The target was an HTH LytTR-type domain-containing protein from Cytophagales.

Target sequence: MKNFTSFTRSNISERTYNDSRNSISVQSMGRTIFLTPDVITFLEGEGNYTFIYTNTGKKYLVSKTLKSLAEQLNANFMRVHKSYLVNSDYIVERLEDDRMLKLSCGKEVAVSRRKIKEVSGILNHNSLRITA

Starting binder sequence: GTPRASIEPISDSTYNFSFSYENDNGEGYIEAINNVDLDAFDEESVRRERRTLRRILRRFRADPRLYRLLRRFFRRFIRILRRRVRAALAAQ

Co-folded model of the target and the binder:
Amino acid sequence: MKNFTSFTRSNISERTYNDSRNSISVQSMGRTIFLTPDVITFLEGEGNYTFIYTNTGKKYLVSKTLKSLAEQLNANFMRVHKSYLVNSDYIVERLEDDRMLKLSCGKEVAVSRRKIKEVSGILNHNSLRITA
Amino acid sequence: GTPRASIEPISDSTYNFSFSYENDNGEGYIEAINNVDLDAFDEESVRRERRTLRRILRRFRADPRLYRLLRRFFRRFIRILRRRVRAALAAQ
Repeated sequence: MKNFTSFTRSNISERTYNDSRNSISVQSMGRTIFLTPDVITFLEGEGNYTFIYTNTGKKYLVSKTLKSLAEQLNANFMRVHKSYLVNSDYIVERLEDDRMLKLSCGKEVAVSRRKIKEVSGILNHNSLRITA
Repeated sequence: GTPRASIEPISDSTYNFSFSYENDNGEGYIEAINNVDLDAFDEESVRRERRTLRRILRRFRADPRLYRLLRRFFRRFIRILRRRVRAALAAQ
């Protein structure tokens, strides 16, 4: 088992089974909206607030820190930058020797210098595909 | 889309602030400031919060209608926080 220190090992054996349990709740107009990890492409922090971007193009602004949301999400999410938490399932291109990641939505996300080695290692391990 | 906003107390000191908006392309913006503990704020943290919300607000400059509505919503949130902080200081 690979230990992704930013994702913790708090329930790895149930990761796929519990994707609904790793959902982020958003309260809106007296209703709770649950965002499952699979629909979230990336998150962007701004102080005590976080923008949550989804695969449908909807975006949510919540008053939760990027750190606290990272603790709720599953191991697919990588903290690539102080302001970005990226779902690796939505990375479509690695640019500039992993200094930039292109997501399926077209967003290009910078990887902070401290994180490049860790991110490259995770992506190399996750890549069982022969790019050749 | 029609913007919707609400401010709902959960308890004496905890409020939910909700704002939602959907543009003509069906892209939604839902902002929820959940479980805001009003007693966790002081004058400095309210000023910090205002600065953060101003930075967030600038991201919507290209949509003047959303910008105005969201600015009004953020201003109401900050006024409520200031009122709480001042009331707490007056009770000391």

All structures and binding effects described here were computed, and experiments would be needed to confirm them.

## Variant 1

The p.Ser18Arg change replaced a serine in the binder's second strand that grazed target Gln27, Ser28 and Met29. It was predicted to decrease affinity, so the starting design remained the running best. Arg18 found no stable partner, and binder Ala32 lost its backbone hydrogen bond with target Leu61, although binder Arg59 gained a bond to target Tyr53. The long side chain may have fitted poorly, disturbing the neighbouring strand pairing.

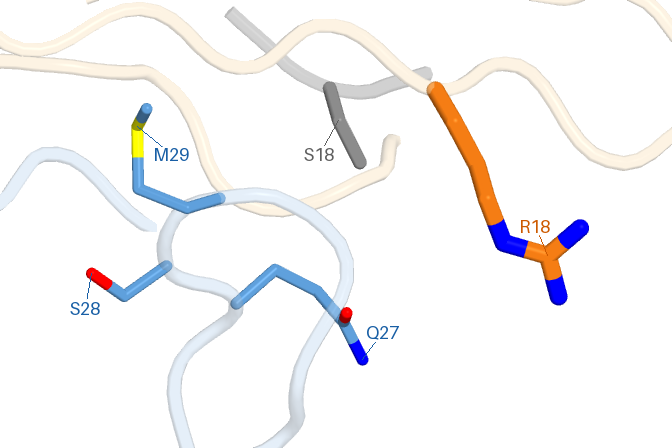
The p.Ser18Arg change, with the old side chain in gray, the new one in orange, and target Gln27, Ser28 and Met29 in blue. Each close-up shows one of several predicted models, with close polar atoms joined by dashes; the discussion ignores those that don't recur across predictions.

## Variant 2

In p.Glu49Ala + p.Arg59Trp, both changes lay in the binder's first helix. Glu49 had hydrogen-bonded to and packed against target Tyr49, while Arg59 had formed salt bridges with target Glu44 and Glu46 and rested on Phe51. In the predictions, this variant performed far worse than the running best and was dropped. No reliable binding arrangement emerged. Removing polar anchors at both positions probably unseated the helix, though their separate costs were unresolved.

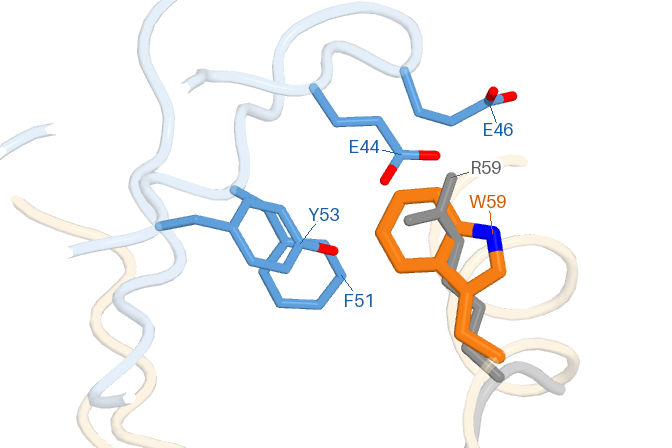
The p.Arg59Trp change with target Glu44, Glu46, Phe51 and Tyr53.

## Variant 3

The p.Arg4Tyr change affected a binder loop residue lying against target Met29. The variant kept about the same predicted affinity and was not retained. Tyr4 also lay against Met29, and binder Phe60 gained contact with target Lys59. An aromatic ring apparently served the methionine about as well as arginine's aliphatic stem.

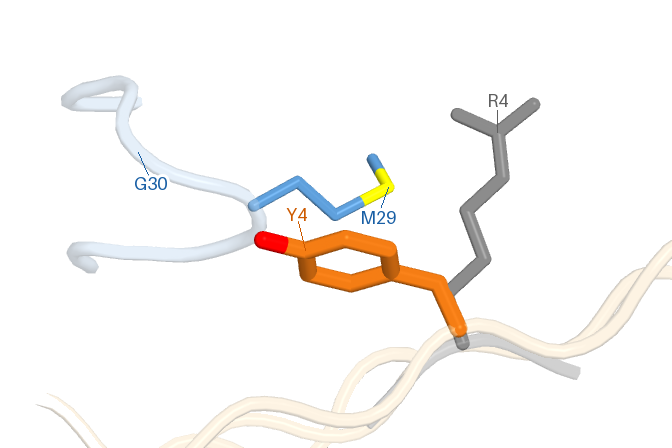
The p.Arg4Tyr change with target Met29 and Gly30.

## Variant 4

In the binder's third strand, p.Tyr29Trp replaced a tyrosine that only brushed target Lys59. The change greatly increased predicted affinity, and this variant became the running best. Trp29 packed against target Phe51, Lys59 and Leu61. The larger indole likely covered a nonpolar patch, including the lysine's hydrocarbon stem, that tyrosine had scarcely reached.

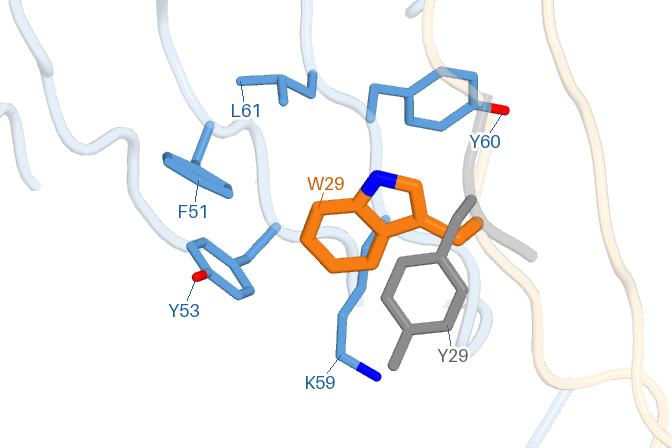
The p.Tyr29Trp change with target Phe51, Tyr53, Lys59, Tyr60 and Leu61.

## Variant 5

The p.Gly28Thr + p.Ile33Phe variant altered the same binder strand. Gly28 had made backbone hydrogen bonds with target Gly57 and Lys59, and Ile33 had contacted target Tyr49 and Ser63. The variant was predicted to perform better than the running best, and both changes were carried forward.

Thr28 kept only the Lys59 bond, while Phe33 added contact with target Leu61. Binder Glu49 gained a hydrogen bond to target Asn48 and binder Phe74 reached Leu61, whereas binder Glu8 left target Met29. Fuller hydrophobic packing or threonine's preference for strands could explain the gain, but neither change was tested alone.

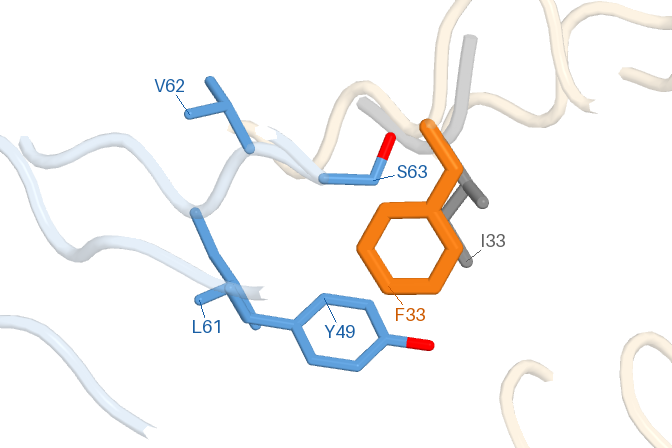
The p.Ile33Phe change with target Tyr49, Leu61, Val62 and Ser63.

## Variant 6

The p.Ala32His change replaced a third-strand alanine whose backbone paired with target Leu61 and Ser63. The variant lost much predicted affinity and was set aside. His32 contacted target Val26 and Gln27 and hydrogen-bonded to the Gln27 backbone, but of the original pairing only the Ser63 bond survived. Binder Ser18, Trp29 and Phe33 also lost interactions. The bulky ring probably pushed the paired strands apart.

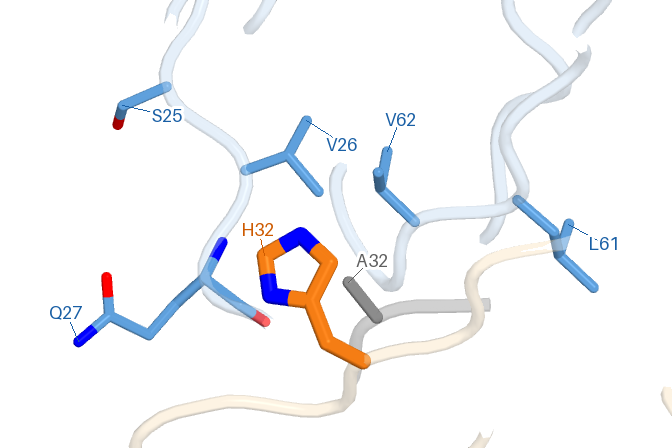
The p.Ala32His change with target Val26, Gln27, Leu61 and Val62.

## Variant 7

In p.Ser20Phe + p.Trp29Glu, the replaced second-strand serine had only skimmed target Met29, whereas the tryptophan lay against target Phe51, Tyr53 and Lys59 in the running best. Together the changes sharply decreased predicted affinity and were discarded. The binder could not be placed with confidence. Exchanging the indole for a carboxylate beside aromatic residues was a plausible cause, although crowding by Phe20 could also have contributed.

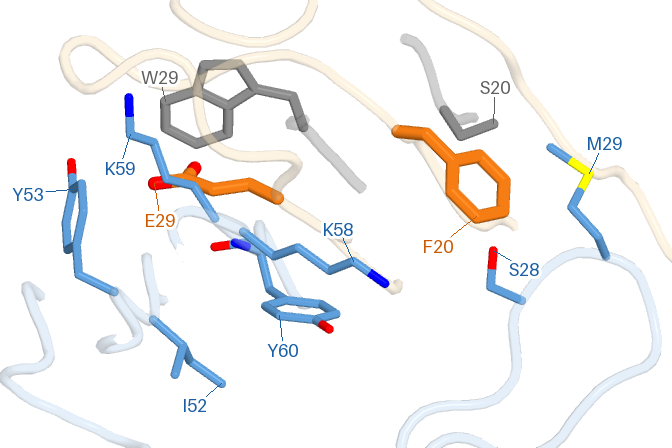
The p.Ser20Phe + p.Trp29Glu variant laid onto the earlier design's pose, with target Ser28, Met29, Tyr53, Lys59 and Tyr60.

## Variant 8

The p.Glu27Arg + p.Phe33Ile variant changed a third-strand glutamate in marginal contact with target Lys59, and the phenylalanine touching target Tyr49, Leu61 and Ser63. Its computed performance was worse than that of the running best, and it was not kept. Arg27 put a positive charge near Lys59, and Ile33 did not reach Leu61. Binder Trp29 also lost contact with target Tyr53, and binder Glu49 its bond to target Asn48. Charge repulsion, reduced packing or both may have been responsible.

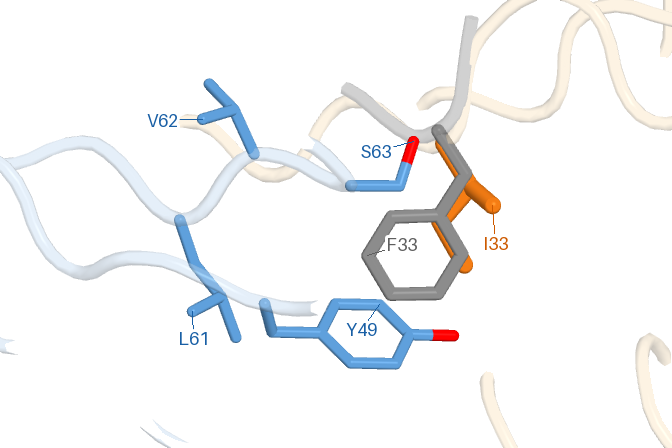
The p.Phe33Ile change with target Tyr49, Leu61, Val62 and Ser63.

## Variant 9

The p.Asn34Trp change lay in the loop after the binder's third strand. Asn34 had packed against target Gln27, hydrogen-bonded to its backbone, and made a backbone hydrogen bond to target Ser63. The variant showed a large loss of predicted affinity and was dropped. Trp34 instead lay against target Tyr49, Leu61 and Ser63, while binder Glu8 and Ser18 lost their bonds to the backbone of target Gly30 and Met29, respectively. The added nonpolar surface apparently could not replace this polar network.

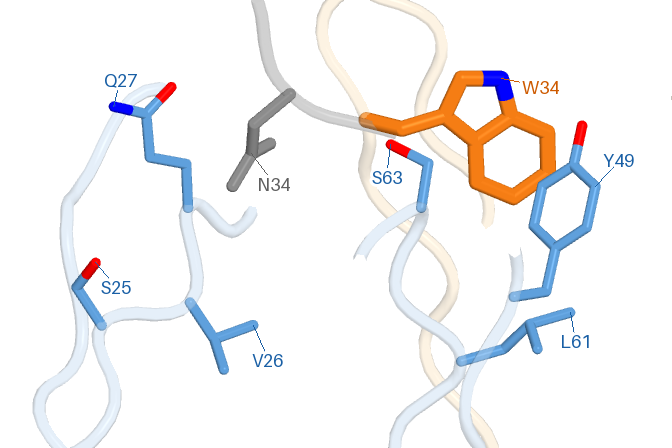
The p.Asn34Trp change with target Gln27, Tyr49, Leu61 and Ser63.

## Variant 10

The p.Ser18Gln + p.Arg59Met variant combined strand and helix changes. In the running best, Ser18 contacted target Ser28 and Met29 and bonded to the Met29 backbone, while Arg59 paired with target Glu44 and Glu46 and touched Phe51. The changes were predicted to decrease affinity greatly, and neither was kept.

Gln18 bonded to the backbone of target Gln27 and Met29, and Met59 retained the Phe51 contact without the salt bridges. Binder Asn34 also lost its bond to target Ser63. Lost charge pairing was a likely cost, but the longer residue at position 18 may have added to it.

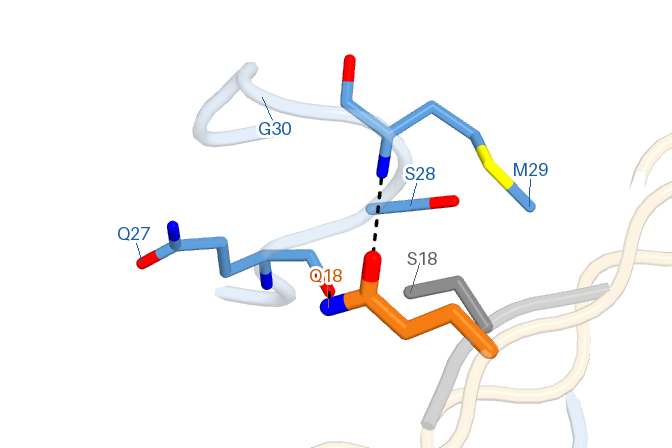
The p.Ser18Gln change with target Gln27, Ser28, Met29 and Gly30.

## Variant 11

The p.Arg4Ser change shortened the binder loop residue resting on target Met29. The variant was predicted to perform on par with the running best, which stayed in place. Ser4 still touched Met29. Together with the tyrosine result, this suggested that neither size nor positive charge mattered much here.

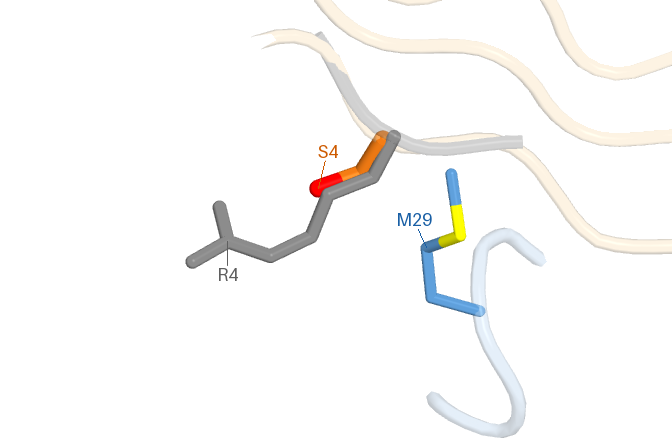
The p.Arg4Ser change with target Met29.

## Variant 12

The p.Phe33Asp change put a carboxylate in place of the binder ring contacting target Tyr49, Leu61 and Ser63. The variant roughly kept its predicted affinity and was not adopted. The binder shifted, and Asp33 hydrogen-bonded to target Gln27 and the backbone of Met29 and Gly30. Binder Trp29 and Ile30 gained contacts around target Lys58 and Lys59, while binder Glu8 and Ser18 lost hydrogen bonds. The new arrangement seemingly compensated for the missing aromatic packing.

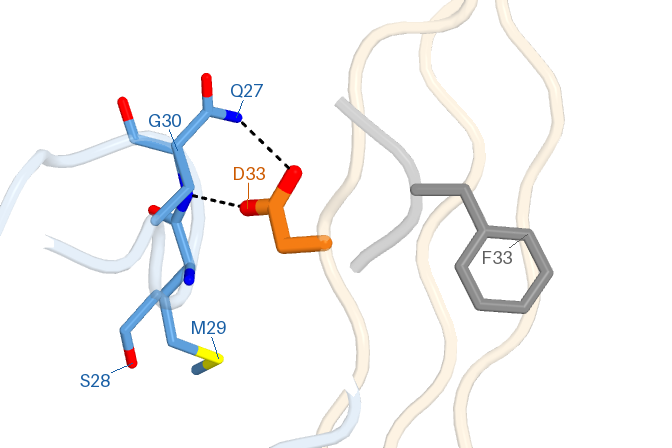
The p.Phe33Asp change with target Gln27, Ser28, Met29 and Gly30, the old binder laid onto the new pose.

## Variant 13

In the binder's first strand, p.Glu8Met replaced a glutamate hydrogen-bonded to the backbone of target Gly30. The change did not appreciably alter predicted affinity and was not carried forward. Met8 packed against Gly30 instead, suggesting that the hydrogen bond was worth little or that packing made up for it.

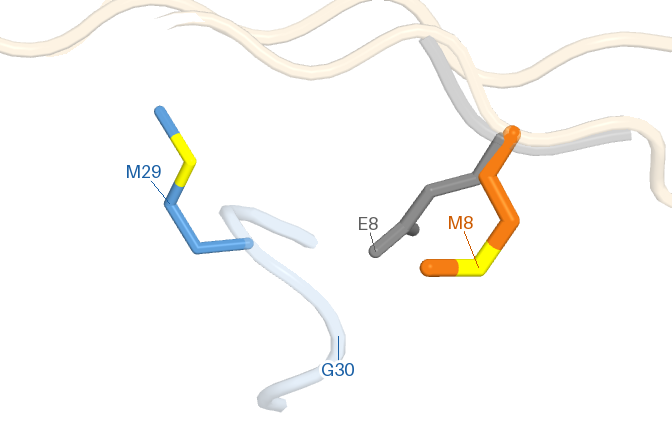
The p.Glu8Met change with target Met29 and Gly30.

## Variant 14

The p.Glu31Gly change removed a third-strand side chain that lay against target Leu61. The variant performed better than the running best in the predictions and replaced it. Gly31 made a backbone hydrogen bond to target Ser28, and binder Trp29, Ile30 and Ala32 gained contacts with target Tyr60, Ile33 and Val26, respectively. Some interactions lapsed, including that of binder Ile56 with Leu61. Removing a charged group from beside the leucine may have let the strand settle closer.

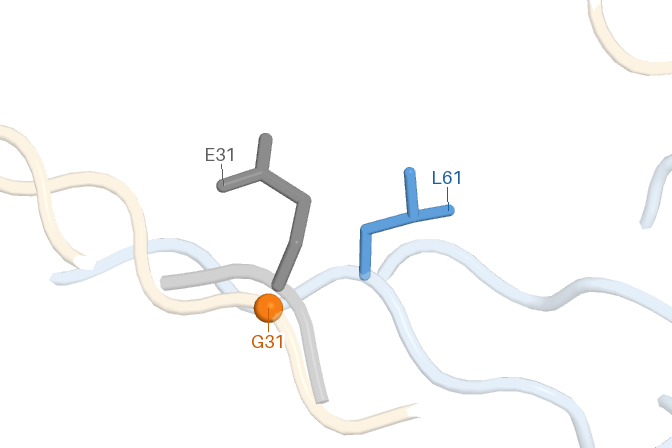
The p.Glu31Gly change with target Leu61.

## Variant 15

The p.Pro3Glu + p.Ala62Asp variant altered two binder loop residues with no persistent target contact. It kept a similar predicted affinity, and the running best was unchanged. Neither acidic replacement engaged the target, which probably explained the indifference.

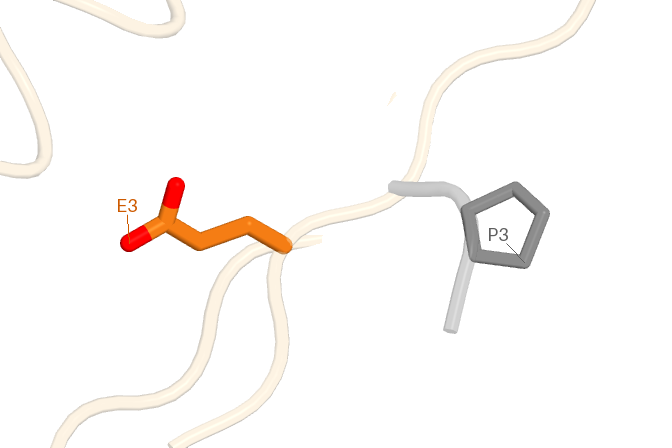
The p.Pro3Glu change, the old binder laid onto the new pose, with no target residue near enough to draw.

## Variant 16

In the binder's first helix, p.Arg55Val replaced an arginine that formed a salt bridge with target Glu46. The change left predicted affinity essentially unaltered and was not retained. Val55 only grazed Glu46. The bridge appeared dispensable, perhaps because binder Arg59 still offered a positive charge to the acidic patch.

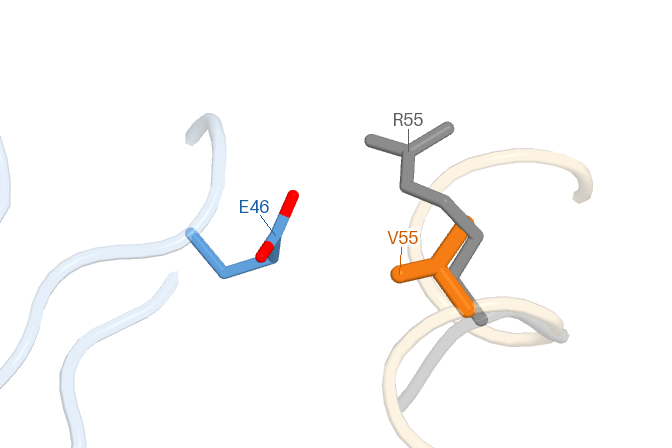
The p.Arg55Val change with target Glu46.

## Overall best design

The overall best was variant 14, carrying p.Gly28Thr + p.Tyr29Trp + p.Glu31Gly + p.Ile33Phe. It was predicted to bind far better than the starting design, with a confidently modelled interface.

Final binder sequence: GTPRASIEPISDSTYNFSFSYENDNGETWIGAFNNVDLDAFDEESVRRERRTLRRILRRFRADPRLYRLLRRFFRRFIRILRRRVRAALAAQ

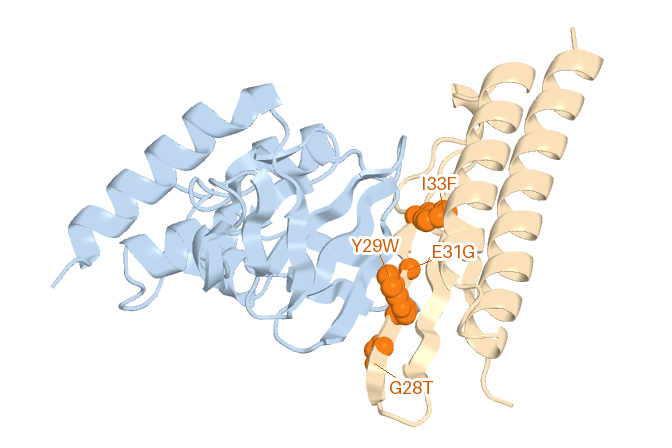
The whole final complex, with the target in pale blue, the binder in pale orange, and side chains differing from the start as orange spheres.

## What the predictions favored

The predictions favored a binder strand, spanning positions 28 to 33, whose backbone paired with target Lys59, Leu61 and Ser63. The clearest side-chain gain came from tryptophan at 29, lying against target Phe51, Tyr53, Lys59 and Tyr60. Small residues suited the middle of the strand, with glycine at 31 and alanine at 32. Phenylalanine at 33 fitted against target Tyr49 and Leu61, although aspartate did about as well in a shifted pose.

On one flank, the short polar binder residues Ser18 and Asn34 bonded to the target backbone at Met29 and Gln27. On the other, the binder helix covered target Tyr49 and Phe51, with Glu49 supplying hydrogen bonds and Arg59 pairing with target Glu44. Binder positions 3, 4, 8, 55 and 62 tolerated the substitutions tried.

The predictions disfavored bulky replacements at binder positions 18, 32 and 34. Combined changes also argued, less conclusively, against an acid at 29, a positive charge beside target Lys59, and removal of binder Glu49 or Arg59.